The target was a HIT domain-containing protein from an unclassified Deinococcus.

Target sequence: MTVRGCVICEKLAVLGTLPASENVWGTEHWAVVHAFDTALEGWLVLLSRTHALSYADLSDDAVQELGLVQKRLTDALRMVVGAQKTYAVTFAEHGDYPHLHVHVIPRMPDQAPEFKGPNIFKLLGVPADQAVSQERRNELAQQLNNHLNPKEQQ

Starting minibinder: QLISDEELAEYAIRRMIPKGHSPDDILDFAERYIRANPERFEGDEAGVEEVIRRVRREIHGQFYH

A model of the two together, with the target as the first chain:
């Protein structure tokens, strides 16, 4: 179900026209994008394809698929960016735009202590000159997609 | 007269995303609009660069809240 006025629903409706960084990978129930305005390569965001406000709104199939998606993304982040761990975080705080999304964040083996755990969010929402460039995000998206789906589907 | 951070962010997002513009396009639009109309934003006395940073954070939040 698409909800008028929901930014994420509207974004999902036009994903095919957006740059590669917005099309890292996709499954029946989840779209995977690279976060914009992050300093951390490989910061992924999972968007529920339906307008869900919490996990309780998801179908059982979507919830089951989420576990498999997170497993696949963890393996891909290890192989593509060298992540030692991944954090999976859901806030989806209410306000005008509470569409469910899940952060999947690579924790690097040499991650500075001040950016571990919750402090890793200091690497999101950074100024443009500190952010991973659009070009680099597109490259990472292609590399991750190649790992996740070695042959392109229709 | 005055435009809040939230109003600019929401307007740009709602007008541009359905037309296939990326988040980067929206950030660029917002920056250009603020530079052309700094007096329309609260806190413009703090400097246009601070208003831009603040509005960029609002745009980010509307995508990832």

Every structure and binding effect described here was computed, and nothing was measured.

The first mutant put asparagine in place of the binder's Gly20 and tryptophan in place of Asp24: a probable large impairment of binding. Gly20, in a loop, had only grazed the target, but Asp24 in helix 2 had rested against the target's Gln134 and formed a salt bridge with Arg137. The mutant had no reliable pose. Trading that small acid for a bulky, neutral ring is a plausible cause, though the loop may also have needed glycine's flexibility.

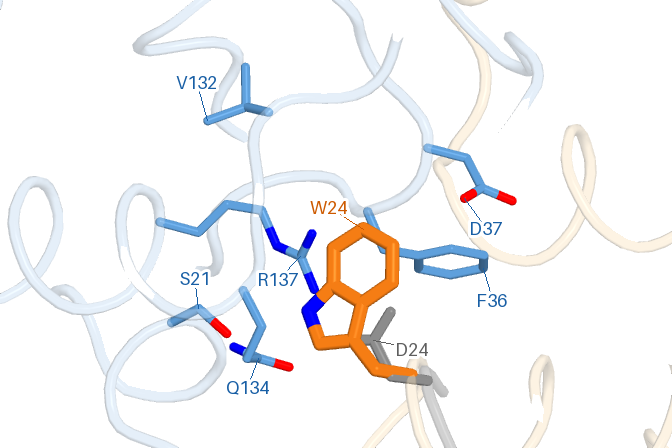
Tryptophan in place of Asp24, overlaid on the earlier pose near the target's Gln134 and Arg137, with the old side chain gray, the new one orange and target residues blue. Each close-up shows one of several predicted models, with close polar atoms joined by dashes; the text goes by what most predictions agree on, which may be fewer bonds.

Against the starting design, still the current lead, a mutant with asparagine in place of Gln62 and histidine in place of Tyr64 lost heavily on predicted affinity. Both positions lay in the binder's helix 3. Gln62 had made little contact, whereas Tyr64 had nestled against the target's Ala35, Phe36 and Val45 and hydrogen-bonded to the backbone of Phe36. No convincing complex emerged, perhaps because histidine was too small and polar for that greasy site.

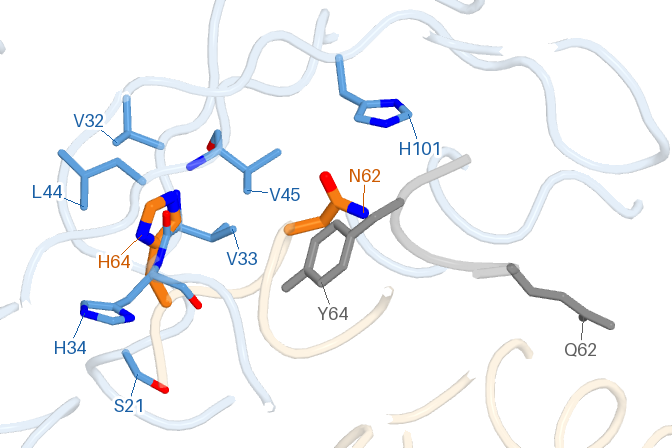
Histidine in place of Tyr64 and asparagine in place of Gln62, overlaid on the earlier pose near the target's Val33, Val45 and His101.

Methionine in place of the binder's Ile13, with tyrosine in place of Pro18, seemed to diminish predicted affinity sharply. Ile13 in helix 1 had leaned on the target's Val7, and Pro18 in the following loop had brushed the target's Glu10 and Val14. The mutant could not be placed with confidence, and those modest contacts do not explain why.

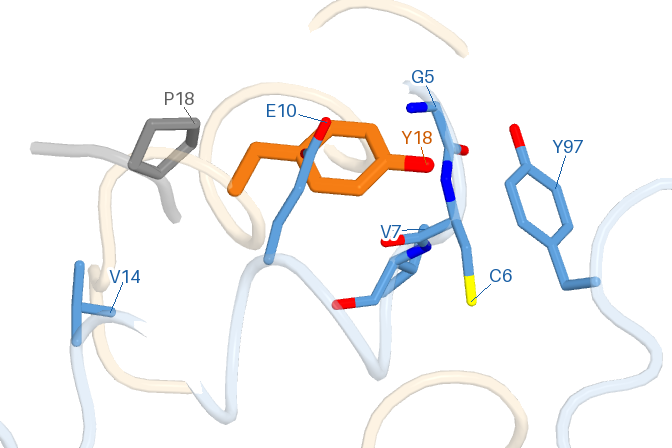
Tyrosine in place of Pro18, overlaid on the earlier pose near the target's Glu10 and Val14.

Next came aspartate in place of the binder's Glu10 and methionine in place of Pro23: a probable improvement. Glu10 in helix 1 had lacked a steady partner, while the aspartate hydrogen-bonded to the target's Tyr97. Met23 in helix 2 kept proline's contacts with the target's Glu22 and Phe36 and added a backbone hydrogen bond to Glu22, plausibly because it has the backbone NH that proline lacks. The binder's His65 also gained a backbone bond to the target's Ala92, although Asp24 now sat near the like charge of the target's Glu22. Either replacement could have supplied the benefit, and both went into the new lead.

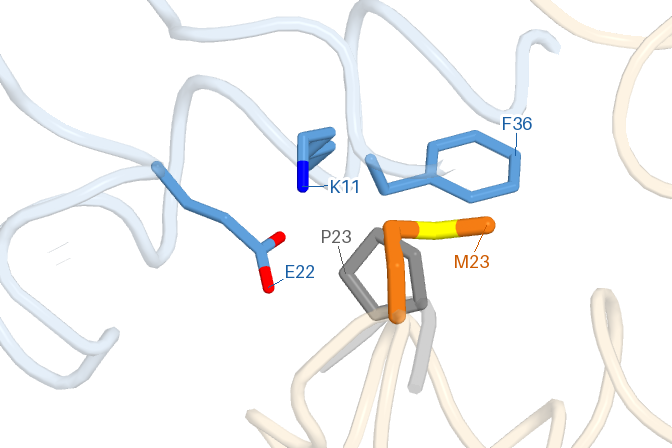
Methionine in place of Pro23, with the target's Lys11, Glu22 and Phe36.

The mutant with tyrosine in place of the binder's Asp24 and arginine in place of His60 fell far behind the current lead on predicted affinity. His60 in helix 3 had lain against the target's Phe36, Leu124 and Gly125, a largely nonpolar surface that may not welcome a long, charged side chain. An aromatic ring at position 24 again removed the acid that paired with the target's Arg137, and again no trustworthy pose was found.

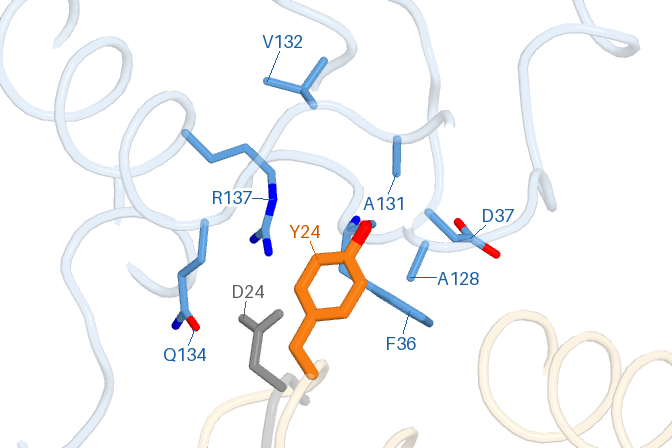
Tyrosine in place of Asp24, with the target's Phe36, Gln134 and Arg137.

Lysine in place of the binder's Arg57, together with methionine in place of His60, seemed to leave predicted affinity intact. Neither basic residue at position 57 held a steady target contact, and Met60 covered the same target residues as histidine had: Phe36, Leu124 and Gly125. That suggested a neutral side chain of similar size could do histidine's job. The current lead stayed as it was.

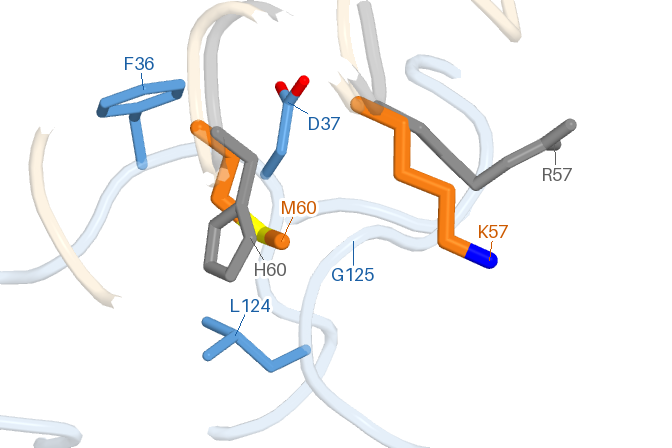
Methionine in place of His60 and lysine in place of Arg57, with the target's Phe36, Asp37, Leu124 and Gly125.

Another mutant carried phenylalanine in place of the binder's Ser22 and glycine in place of Leu27: a probable severe impairment. Ser22, in the loop before helix 2, had sat against the target's Pro19, and Leu27 within that helix had pressed on Phe36. The modelled complex became unreliable. Glycine removes a hydrophobic contact and tends to loosen helices, while phenylalanine may have crowded a spot suited to serine.

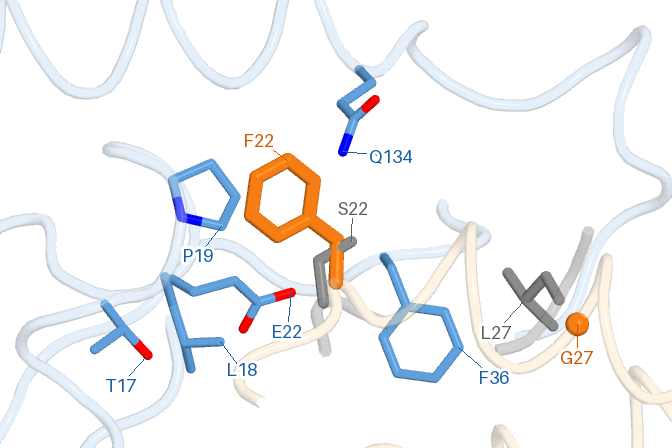
Phenylalanine in place of Ser22 and glycine in place of Leu27, with the target's Pro19, Glu22 and Phe36.

Against the current lead, the mutant with glycine in place of the binder's Arg14 and leucine in place of Phe63 lost on predicted affinity. Arg14 had reached from helix 1 to hydrogen-bond with the backbone of the target's Gly5 and lie against Val7 and Tyr97; glycine merely skimmed the target's Glu10. Leu63 in helix 3 kept phenylalanine's contacts with the target's Val7 and Ile8 and also met Phe36. The missing arginine was thus the more visible loss, though the smaller side chain at 63 may have contributed.

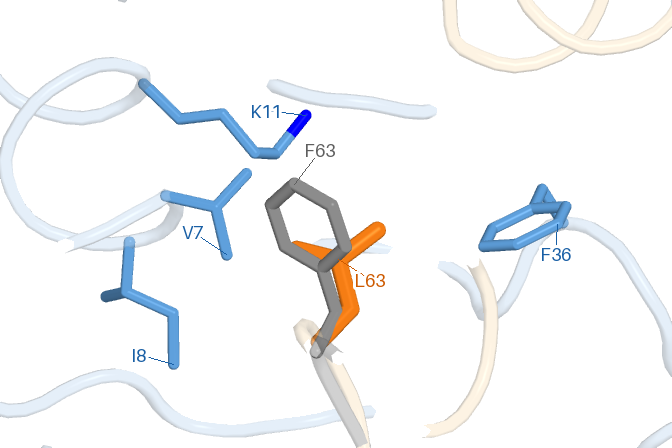
Leucine in place of Phe63, with the target's Val7, Ile8, Lys11 and Phe36.

Tryptophan in place of the binder's Arg56, with phenylalanine in place of Ile59, seemed to weaken predicted binding greatly. In helix 3, Arg56 had touched the target's Ala128, and Ile59 had rested on Phe36. With no dependable pose to inspect, one can only infer that the larger rings did not fit where the helix met the target.

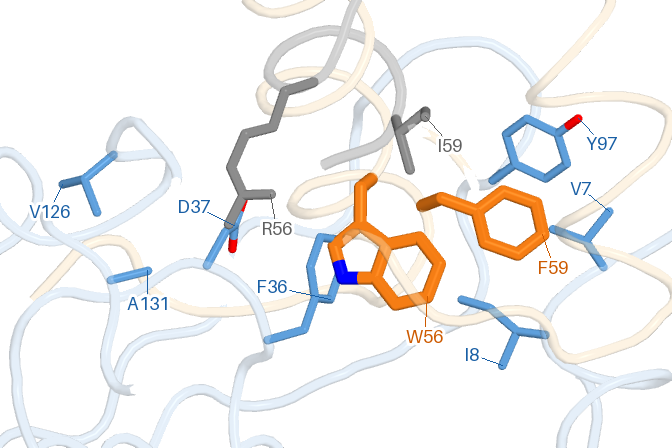
Phenylalanine in place of Ile59 and tryptophan in place of Arg56, overlaid on the earlier pose near the target's Phe36, Asp37 and Val126.

Then came asparagine in place of the binder's Gln62 and tryptophan in place of Phe63: a probable impairment. In the current lead, Gln62 had hydrogen-bonded to the target's Tyr97, and the shorter asparagine no longer reached it. Trp63 touched the target's Lys11 and Phe36 as well as Val7 and Ile8. Its broader contact either failed to offset the lost bond or was itself a poorer fit.

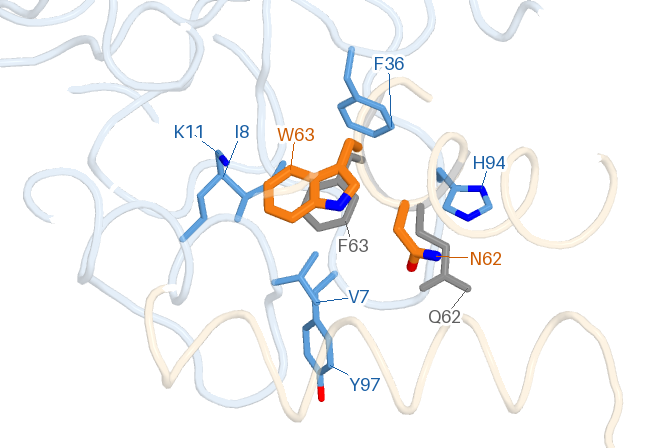
Tryptophan in place of Phe63 and asparagine in place of Gln62, with the target's Val7, Ile8, Phe36 and Tyr97.

The mutant with lysine in place of the binder's Arg14 and glutamate in place of Asp24 trailed the current lead on predicted affinity. Glu24 preserved the contact with the target's Gln134 and the salt bridge to Arg137, and it escaped the nearby charge of Glu22. Lys14, however, gave up arginine's bond to the target's Gly5 and its contacts with Val7 and Tyr97. This hinted that arginine's reach and flat guanidinium group mattered beyond its charge.

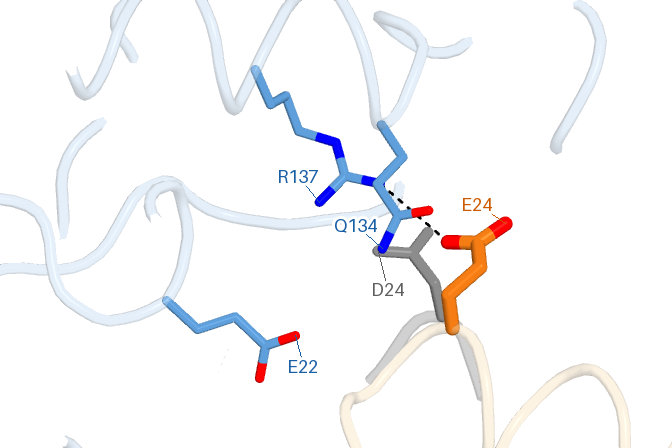
Glutamate in place of Asp24, with the target's Glu22, Gln134 and Arg137.

Glycine in place of the binder's Pro18, with phenylalanine in place of Arg53, seemed to enhance predicted affinity. The loop at position 18 stayed only lightly in touch with the target. In helix 3, Arg53 had scarcely reached the target's Pro127, but Phe53 settled onto both Val126 and Pro127, nonpolar residues that suit an aromatic ring. The binder's Arg57 and His60 also gained hydrogen bonds to the target backbone, at Gly125 and Phe36 respectively. The ring offered the more visible explanation, though a more flexible loop could have helped. Both replacements were carried forward.

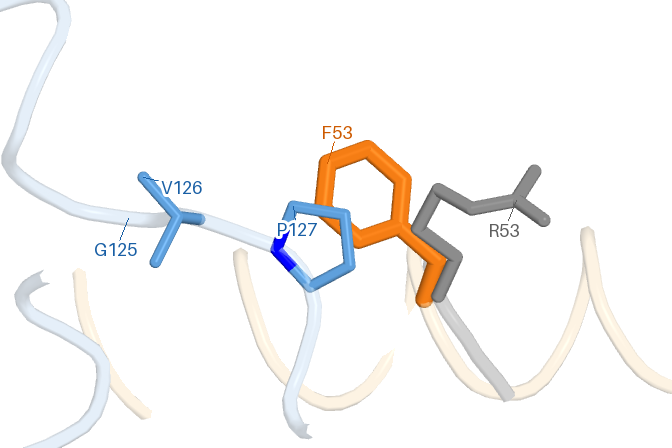
Phenylalanine in place of Arg53, with the target's Gly125, Val126 and Pro127.

A further mutant had threonine in place of the binder's His60 and leucine in place of Phe63: a probable setback for binding. Thr60 stayed against the target's Phe36, Leu124 and Gly125 but exchanged the backbone bond to Phe36 for a bond to Asp37. Leu63 touched the target's Phe36 and Tyr97, leaving Val7 and Lys11, and the binder's Ile17 slipped off the target's Glu10. The smaller side chains may have filled the interface less well.

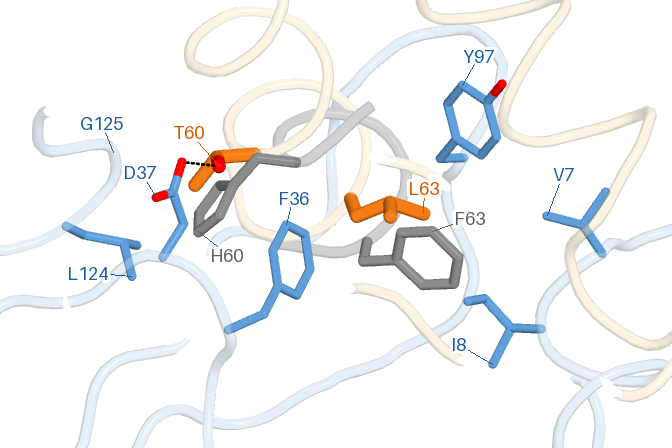
Threonine in place of His60 and leucine in place of Phe63, with the target's Val7, Phe36, Asp37 and Leu124.

Against the current lead, the mutant with tryptophan in place of the binder's Phe63 and asparagine in place of Tyr64 lost badly on predicted affinity. Phe63 had covered the target's Val7, Lys11 and Phe36, and Tyr64 had occupied the site by Ala35, Phe36 and Val45. No credible pose remained. Since an earlier Trp63 mutant had still docked, suspicion fell mainly on the small, polar residue at 64.

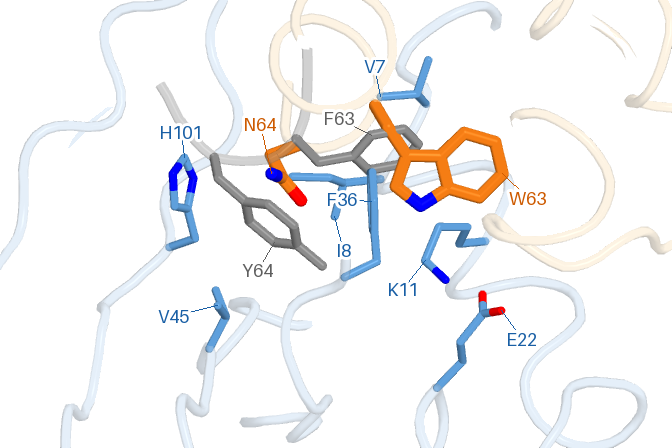
Asparagine in place of Tyr64 and tryptophan in place of Phe63, overlaid on the earlier pose near the target's Val7, Phe36 and Val45.

Tryptophan in place of the binder's Tyr64, with glycine in place of the terminal His65, seemed to strengthen predicted binding. Trp64 kept the target's Phe36 and Val45 and extended to the strand residues Val33, Leu47, His101 and His103, suggesting a pocket with room for a larger ring. Gly65 gave up histidine's backbone bonds to the target's Ala92 and Glu93. Along helix 3, the binder's Arg56 traded a salt bridge with the target's Asp37 for a bond to the backbone of Val126, and His60 lost touch with the target's Phe36. The pair was kept as the new lead.

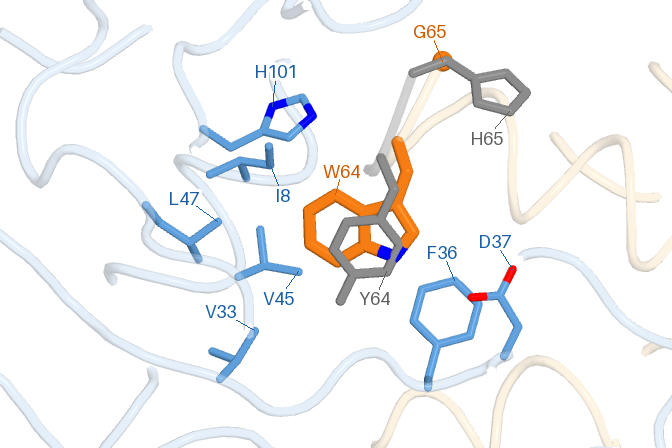
Tryptophan in place of Tyr64 and glycine in place of His65, with the target's Val33, Phe36, Val45, Leu47 and His101.

Methionine in place of the binder's Gln62 came with tyrosine back in place of Trp64: a probable impairment. Position 62 made only glancing contact either way. Tyr64 hydrogen-bonded through its backbone to the target's His103 but no longer packed against that residue or Val33, and the binder's Arg56 let go of the target's Val126 and Pro127. With Gly65 still present, this supported a role for the larger ring, although Met62 could have shared the blame.

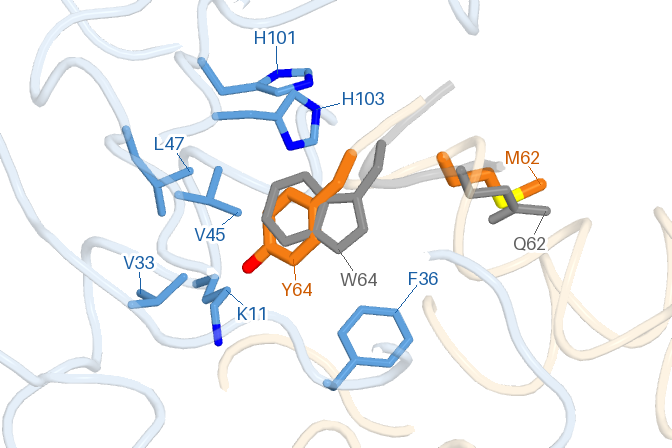
Tyrosine in place of Trp64 and methionine in place of Gln62, with the target's Val33, Val45, Leu47, His101 and His103.

The best design overall therefore carried Asp10, Gly18, Met23, Phe53, Trp64 and Gly65. It had a confidently modelled interface and far better predicted binding than the start.

Final sequence: QLISDEELADYAIRRMIGKGHSMDDILDFAERYIRANPERFEGDEAGVEEVIFRVRREIHGQFWG

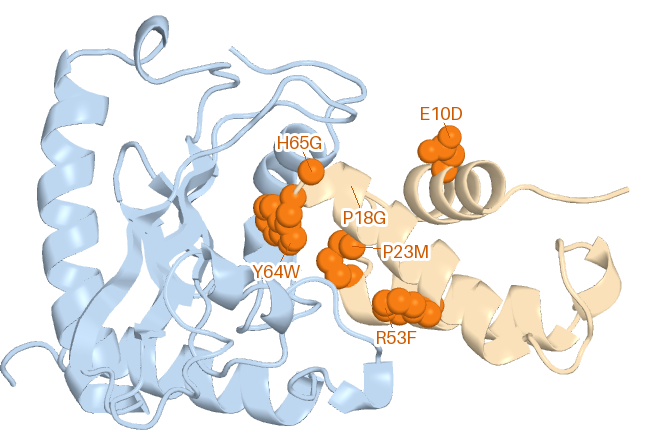
The final complex, with the target pale blue, the binder pale orange and the side chains that differ from the start as orange spheres.

For this target, the predictions favored a large aromatic at binder position 64, preferably tryptophan, in the pocket around the target's Val33, Val45, Leu47, His101 and His103. They also favored surrounding the target's Phe36 with hydrophobic side chains, supplied by the binder's Met23, Leu27 and Phe63. Along the target loop from Leu124 to Ala128, the preferred binder offered phenylalanine at 53, arginines at 56 and 57 for backbone hydrogen bonds, and histidine at 60, where methionine also appeared tolerable. An acid at binder position 24 faced the target's Arg137, while the binder's Ile17 and small Ser22 rested on the target's Lys11 and Pro19.

The predictions disfavored mutants with small polar residues at binder position 64, aromatics at 24, bulky rings at 22, 56 or 59, glycine at 27, arginine or threonine at 60, or any tested substitute for Arg14, Gln62 or Phe63. Because every replacement was made alongside another, these preferences remain inferences from pairs.